Q: What is the target, and where is the site?

A: It is the sulfur carrier subunit of molybdopterin synthase from Galdieria. The site spans several strands, nearby loops and the C-terminal tail. Every structure and binding outcome here is computed, not measured.

Q: The binder is a nanobody, numbered sequentially along its chain, and these are the sequences.

Target: MTTCCEVTILLFASAKEAMKCSRLQLVVSHSTCVRELVNQILPKEYPALTEFLKFSQIALNCEYIDKDSNHLLQQGDEIAIIVPVSGG

Starting nanobody: QVQLQESGGGLVQAGGSLRLSCVASGRIDNSFLFVWFRQAPGKERKFVAAILGSGTDYAESVKGRFTISRDNAKNTVHLQMNSLKPEDTAVYYCHSLDLREVEEYWGKGTQVTVSS

Modelled complex:
């Protein structure tokens, strides 16, 4: 029984610059949903992302997804934090 | 590496229409997010519209007037601009994010001028 899954957070623009990397690997429980990832886990593990997460859109496996979605994360999922371009 | 080239800008009277095109030099697929931005003289660059796969998003100021679309076979993204207003005057930029390689690209922009 798989109890955890590994997901990848993809960072662009100012989030990429703030974190000094374009990818983060994160292990979550198999029952973790997008809402929990965006609103609880990422701000706790990476506080520097907190402000970006407020104003960014989220894509799961290259498809837009609501930040409040109850969609369960799966092994190998890629979550892109799409920040607005500054000044926009 | 992808290069973006915008076209279709020009001078048009208020109420008119323009169709902008953004041609990508490399292969693109549904892992590429495309965004149109615009920048009026002396102002900040502002979001206009985005397309990722079949999903679209629009700035409130252009909803119902502008339509973004993509033609993956031609490596092209379009912005259909209807009911143009003088406040739509700006340089329009094509921007793309490759969500798999985590890369981003900008075009050089195309001027849109709407006369009253």
């Amino acid at each position: 029984m798989t109890t955890c899954c590994e997901v990848t957070i993809l960072l662009f623009a100012s989030a990429k610059e703030a974190m000094k990397c374009s990818r983060l690997q994160l292990v979550v429980s198999h029952s973790t949903c997008v809402r929990e990832l965006v609103n609880q886990i990422l701000p706790k593990e990476y506080p520097a992302l907190t402000e970006f997460l407020k104003f960014s859109q989220i894509a799961l496996n290259c498809e837009y997804i609501d930040k409040d979605s109850n969609h369960l994360l799966q092994q190998g999922d890629e979550i892109a934090i799409i920040v607005p371009v500054s000044g926009g | 590496q992808v290069q973006l080239q915008e076209s279709g800008g020009g001078l048009v009277q208020a109420g008119g229409s323009l169709r902008l095109s953004c041609v990508a030099s490399g292969r693109i697929d549904n892992s590429f997010l495309f965004v149109w931005f615009r920048q009026a003289p002396g102002k900040e660059r502002k979001f206009v519209a985005a397309i990722l796969g079949s999903g679209t998003d629009y700035a409130e100021s252009v909803k119902g007037r502008f339509t973004i679309s993509r033609d993956n076979a031609k490596n092209t993204v379009h912005l259909q601009m209807n009911s143009l207003k003088p406040e739509d005057t700006a340089v329009y930029y094509c921007h793309s994010l490759d969500l798999r390689e985590v890369e981003e690209y900008w075009g050089k922009g195309t001027q849109v001028t709407v006369s009253s």

The first step is Gly55Thr in CDR2, where glycine grazes the target's Tyr64. Would I regret ordering it?

A: Probably; predicted binding gets worse, so the starting design remains the running best. No reliable pose emerges, leaving the cause unclear.

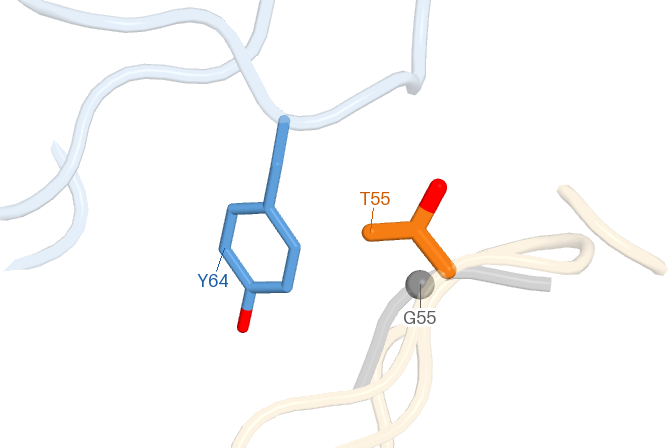
Gly55Thr beside target Tyr64, with the old side chain gray, the new one orange and target residues blue. Only one of the repeated predictions is pictured each time, with dashes for its possible hydrogen bonds; the text follows the consensus of the predictions, so the two can differ.

Q: CDR3's Leu99 rests on the target's Phe12, Cys62 and Ala80. Does Leu99Val bind tighter, looser or the same?

A: Looser, by prediction, with no dependable placement. Valine may be too short to span this hydrophobic patch.

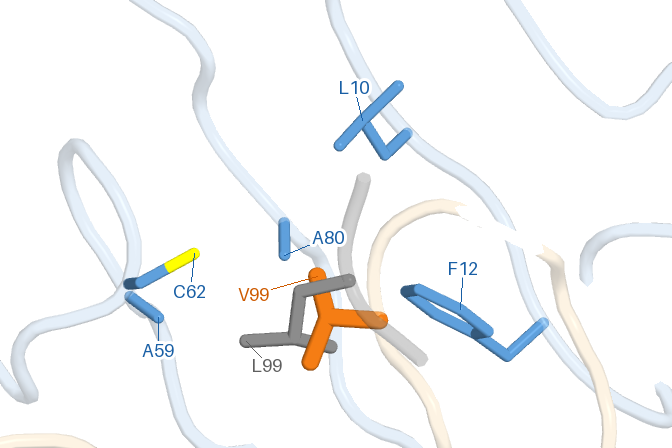
Leu99Val with target Phe12, Cys62 and Ala80.

Q: CDR1's Leu33 lies against the target's Ile82. Does Leu33Gln affect binding?

A: It seems to: predicted binding improves, making this the running best. Gln33 still meets Ile82 and hydrogen-bonds to the target's Tyr64, while the binder's Ser54 gains hydrogen bonds to the target's Glu63. These polar links apparently outweigh a few lost CDR3 contacts.

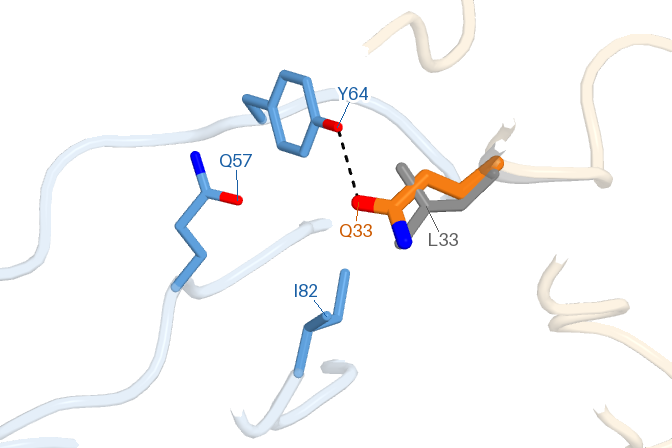
Leu33Gln with target Tyr64 and Ile82.

Q: Would I regret Ser31Ile, at a CDR1 serine that just brushes the target's Cys62?

A: Probably; predicted binding gets much worse. Isoleucine does settle against Cys62, so the contacts don't explain the loss.

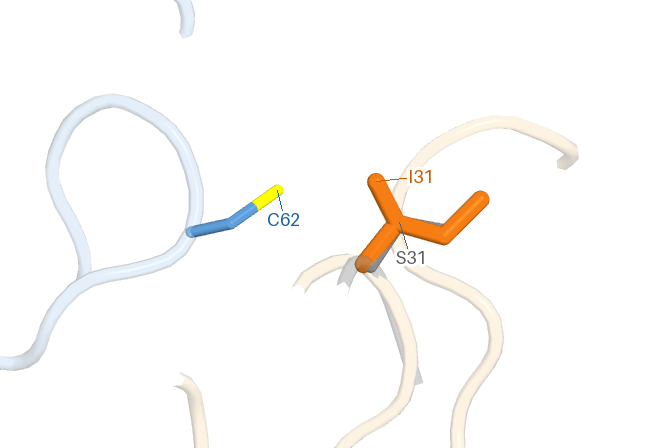
Ser31Ile beside target Cys62.

Q: With Gln33 present, Gly55 skims the target's Glu63 and Tyr64. What is the verdict on Gly55Thr here?

A: Tighter, in the model, and it is carried forward. Thr55 sits against both residues and hydrogen-bonds to Tyr64's backbone. The binder's Ala50 also reaches Tyr64, and its Gly53 forms a backbone-to-backbone hydrogen bond with the target's Cys62, though a few side-chain contacts lapse. Only Gln33 distinguishes this from the first step, so it may position CDR2 to make use of threonine.

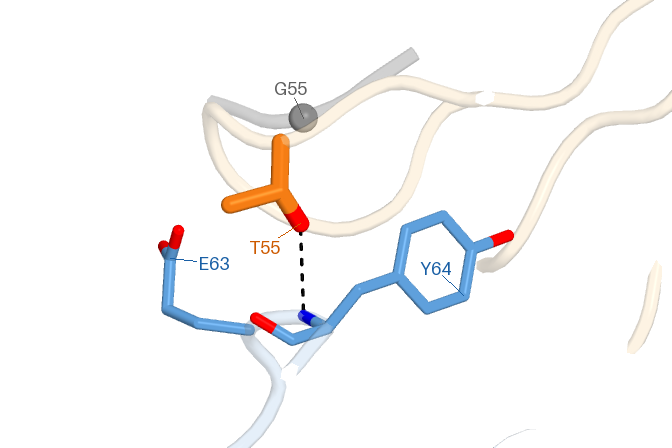
Gly55Thr with target Glu63 and Tyr64.

Q: Does Gly53Ala matter, at the glycine making that backbone bond to Cys62?

A: It seems to: predicted binding weakens sharply, and the pose becomes uncertain. The loop may need a backbone shape, or a close approach, that only glycine allows.

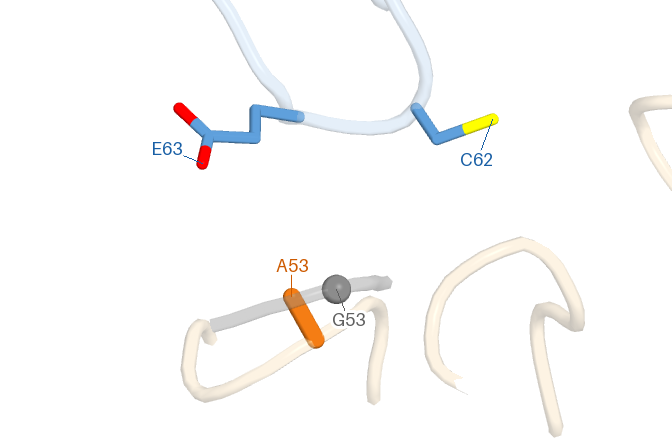
Gly53Ala with target Cys62 and Glu63.

Q: Thr55 contacts the target's Glu63 and holds Tyr64's backbone. Is Thr55Glu an order I'd regret?

A: Probably; modelled binding is far weaker. Glutamate keeps only its packing on Tyr64, and the binder's Gly53 loses its backbone bond. A longer, negative side chain plausibly fits poorly beside the acidic Glu63.

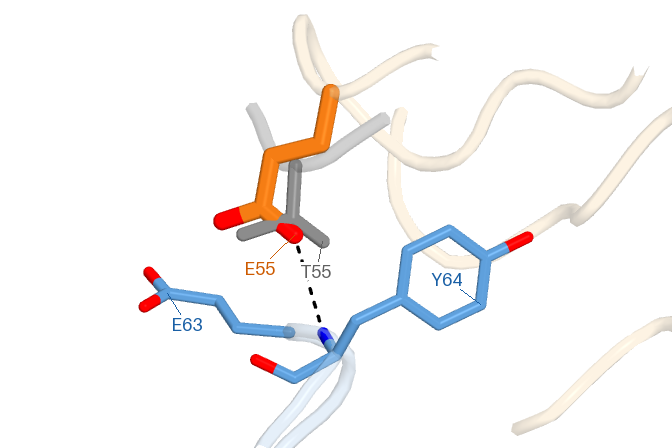
Thr55Glu with target Glu63 and Tyr64.

Q: CDR2's Thr56 has only slight contact with the target's Tyr64. Tighter, looser or the same for Thr56Ile?

A: Much looser, as computed. Isoleucine finds no lasting partner, and Gly53's bond disappears despite some gains in CDR3. Threonine may help shape the loop.

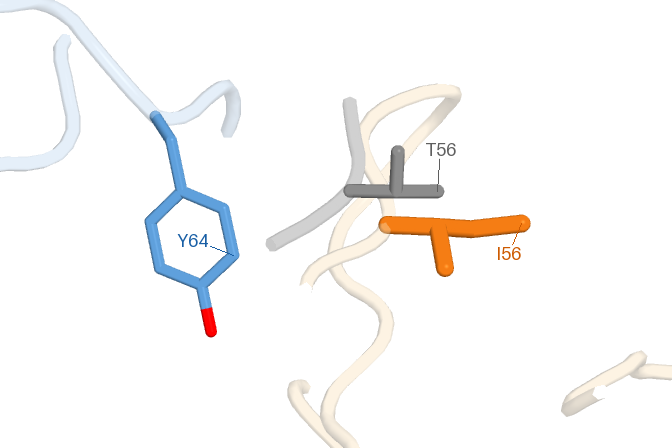
Thr56Ile near target Tyr64.

Q: Does Thr55Trp, replacing the threonine against the target's Glu63 and Tyr64, alter binding?

A: It seems to: predicted binding falls steeply, with no convincing pose. The indole is probably too bulky for a spot that suits compact threonine.

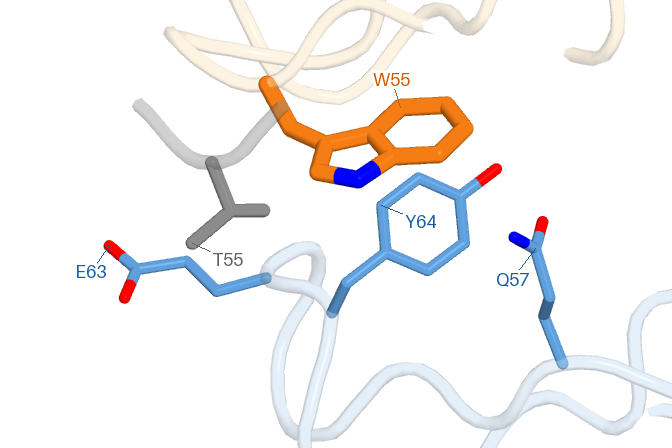
Thr55Trp with target Gln57, Glu63 and Tyr64.

Q: Would I regret Thr55Asn, at the same threonine with its bond to Tyr64's backbone?

A: Probably; expected binding gets much worse. Asparagine keeps that bond and the Tyr64 packing but leaves Glu63, and the binder's Gly53 and Ser54 lose their hydrogen bonds to the target. Threonine's small, branched shape seems to matter as well as its polarity.

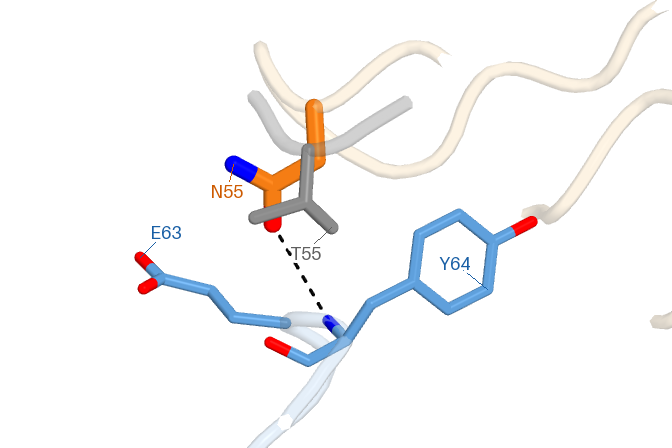
Thr55Asn with target Glu63 and Tyr64.

Q: CDR3's Leu97 leans on the target's Phe12. What is the verdict on Leu97Pro?

A: Far looser, by prediction, and the binder has no clear placement. Proline probably loses leucine's hydrophobic reach and may distort the base of the loop.

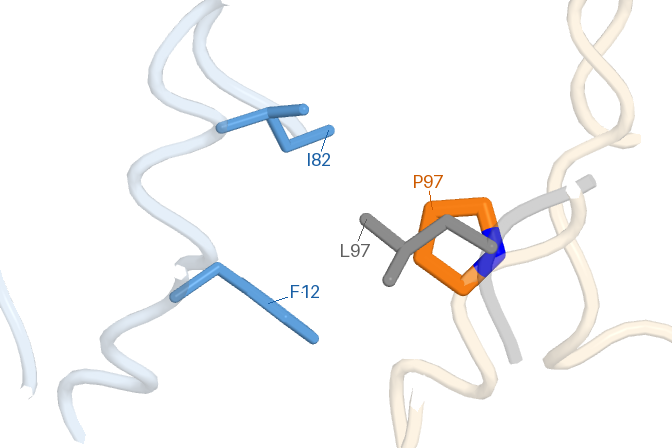
Leu97Pro with target Phe12 and Ile82.

Q: Does Leu97Arg, at that same contact with Phe12, affect binding?

A: It seems to: computed binding weakens greatly. Arginine hydrogen-bonds to the backbone of the target's Val83 but abandons Phe12, and the binder's Gln33 stops packing on Tyr64. One polar bond apparently cannot replace leucine against the aromatic ring.

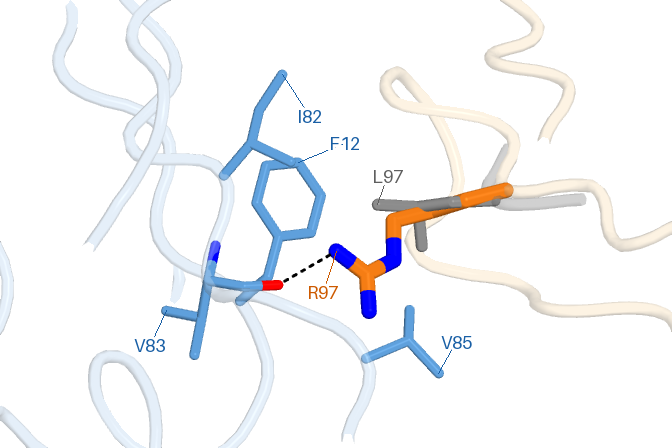
Leu97Arg with target Phe12 and Val83.

Q: CDR2's Leu52 nestles against the target's Cys62 and Tyr64. Would I regret Leu52Met?

A: Probably; predicted binding is much worse. Methionine keeps both partners and adds the target's Glu63, so the contacts offer no explanation.

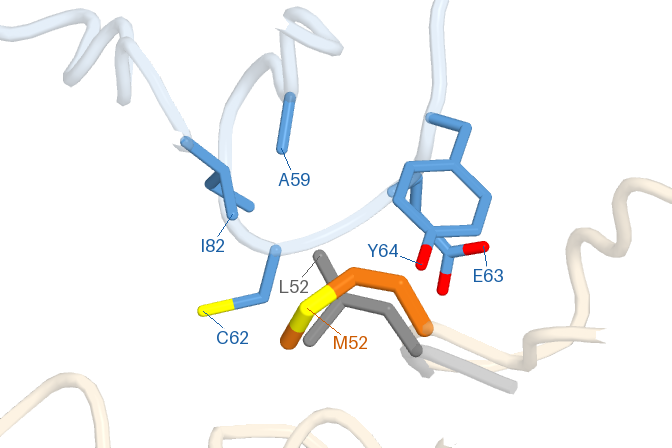
Leu52Met with target Cys62, Glu63 and Tyr64.

Q: And Leu52Ile, at the same leucine on Cys62 and Tyr64: tighter, looser or the same?

A: Much looser in the model, with no trustworthy pose. Since methionine and isoleucine are both hydrophobic, leucine's particular shape is probably what counts.

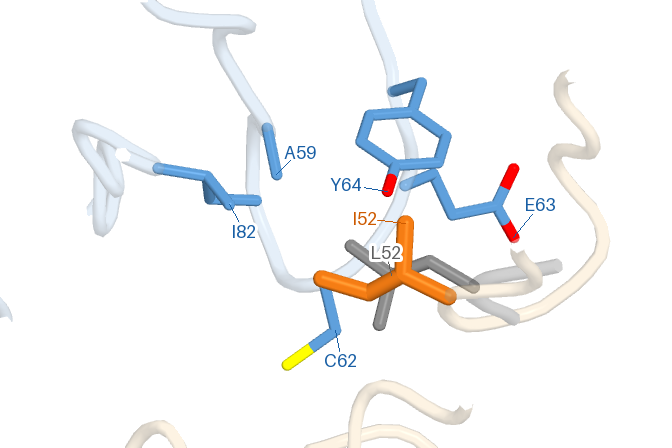
Leu52Ile with target Cys62, Glu63 and Tyr64.

Q: In the running best, CDR3's Val102 touches the target's Phe12 and Lys16. Does Val102Gln make a difference?

A: It seems to: predicted binding improves, and this becomes the running best. Gln102 hydrogen-bonds to the backbones of the target's Leu11 and Ser22 while lying against Phe12 and Ser22. The binder's Arg100 regains a backbone hydrogen bond to the target's Arg23, and Leu99 returns to Cys62. The amide likely satisfies exposed backbone groups, which valine cannot do.

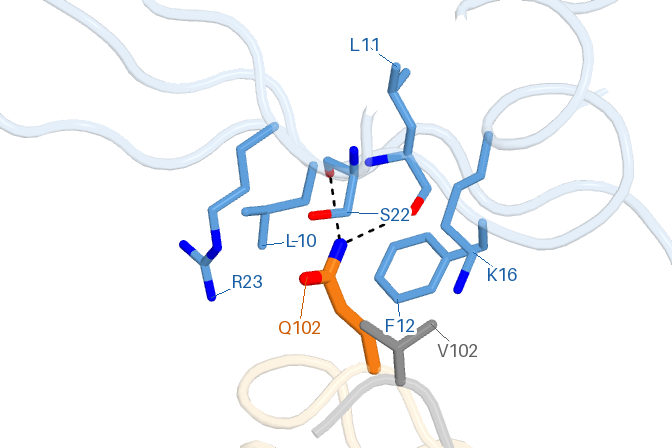
Val102Gln with target Leu11, Phe12, Lys16 and Ser22.

Q: CDR2's Ile51 scarcely meets the target's Tyr64. Is Ile51Tyr something I'd regret?

A: Probably; predicted binding drops a long way, and no firm pose results. This position usually faces a nanobody's core, so a large ring may disturb the support for CDR2.

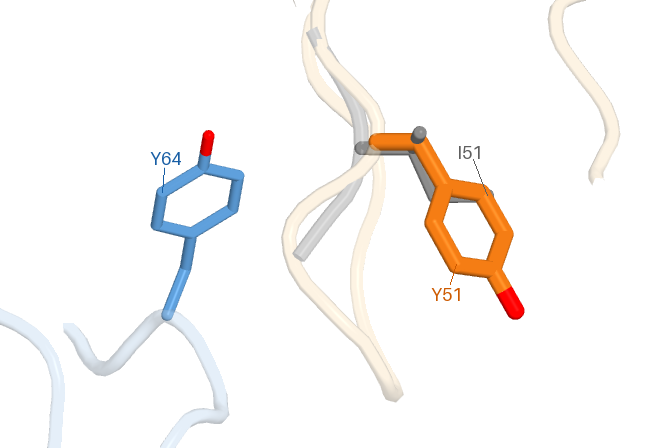
Ile51Tyr, laid onto the earlier design's pose, near target Tyr64.

Q: CDR3's Asp98 grazes the target's Phe12. What is the verdict on Asp98Gln?

A: About the same, as predicted, so Asp98 stays. Glutamine is just as peripheral, which probably explains the tolerance. Contacts added elsewhere, including a salt bridge from the binder's Arg100 to the target's Glu78, bring no clear benefit.

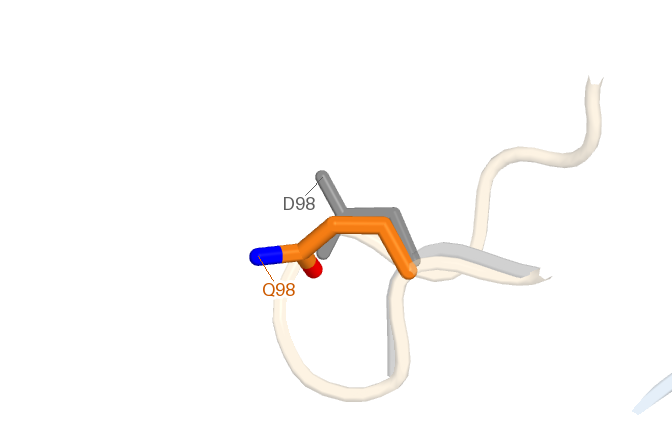
Asp98Gln, with no target residue close enough to be drawn.

Q: Does Ile51Phe affect binding, given isoleucine's faint contact with the target's Tyr64?

A: It seems to: predicted binding weakens, so isoleucine stays. Phenylalanine hardly touches Tyr64 either. As with tyrosine, the cost may come from fitting a ring into the binder itself.

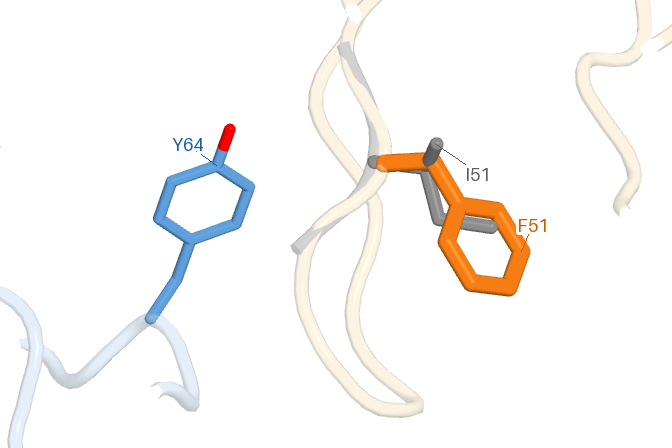
Ile51Phe near target Tyr64.

Q: Which design is best overall?

A: The one carrying Leu33Gln, Gly55Thr and Val102Gln. It is predicted to bind far better than the start, with a confidently modelled interface.

Final nanobody: QVQLQESGGGLVQAGGSLRLSCVASGRIDNSFQFVWFRQAPGKERKFVAAILGSTTDYAESVKGRFTISRDNAKNTVHLQMNSLKPEDTAVYYCHSLDLREQEEYWGKGTQVTVSS

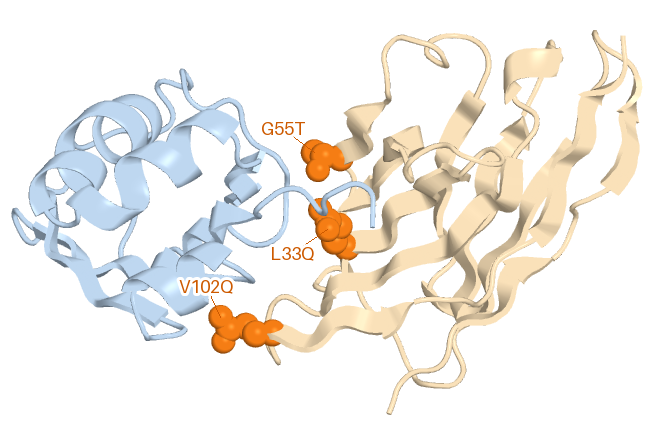
The final complex, with the target pale blue, the binder pale orange and the side chains that differ from the start as orange spheres.

Q: What does this target want from a binder?

A: Along the target's Cys62 to Tyr64 loop, the predictions favor a closely fitted set of binder residues: Gln33 bonding to Tyr64, Leu52 for packing, Gly53 for backbone pairing, Ser54 bonding to Glu63, and Thr55, which helps only once Gln33 is present.

Around the target's Phe12, they favor leucines at binder positions 97 and 99, with Gln102 bonding to the neighboring target backbone. The framework's Phe37 and Trp106 cover the target's Val85 in the model, though neither is varied here.

The predictions argue against replacing Leu52, Gly53 or Thr55 even with similar residues, against proline or arginine at 97, and against shortening Leu99. They also disfavor rings at 51 and isoleucine at 31 or 56, even though those binder positions start with almost no target contact.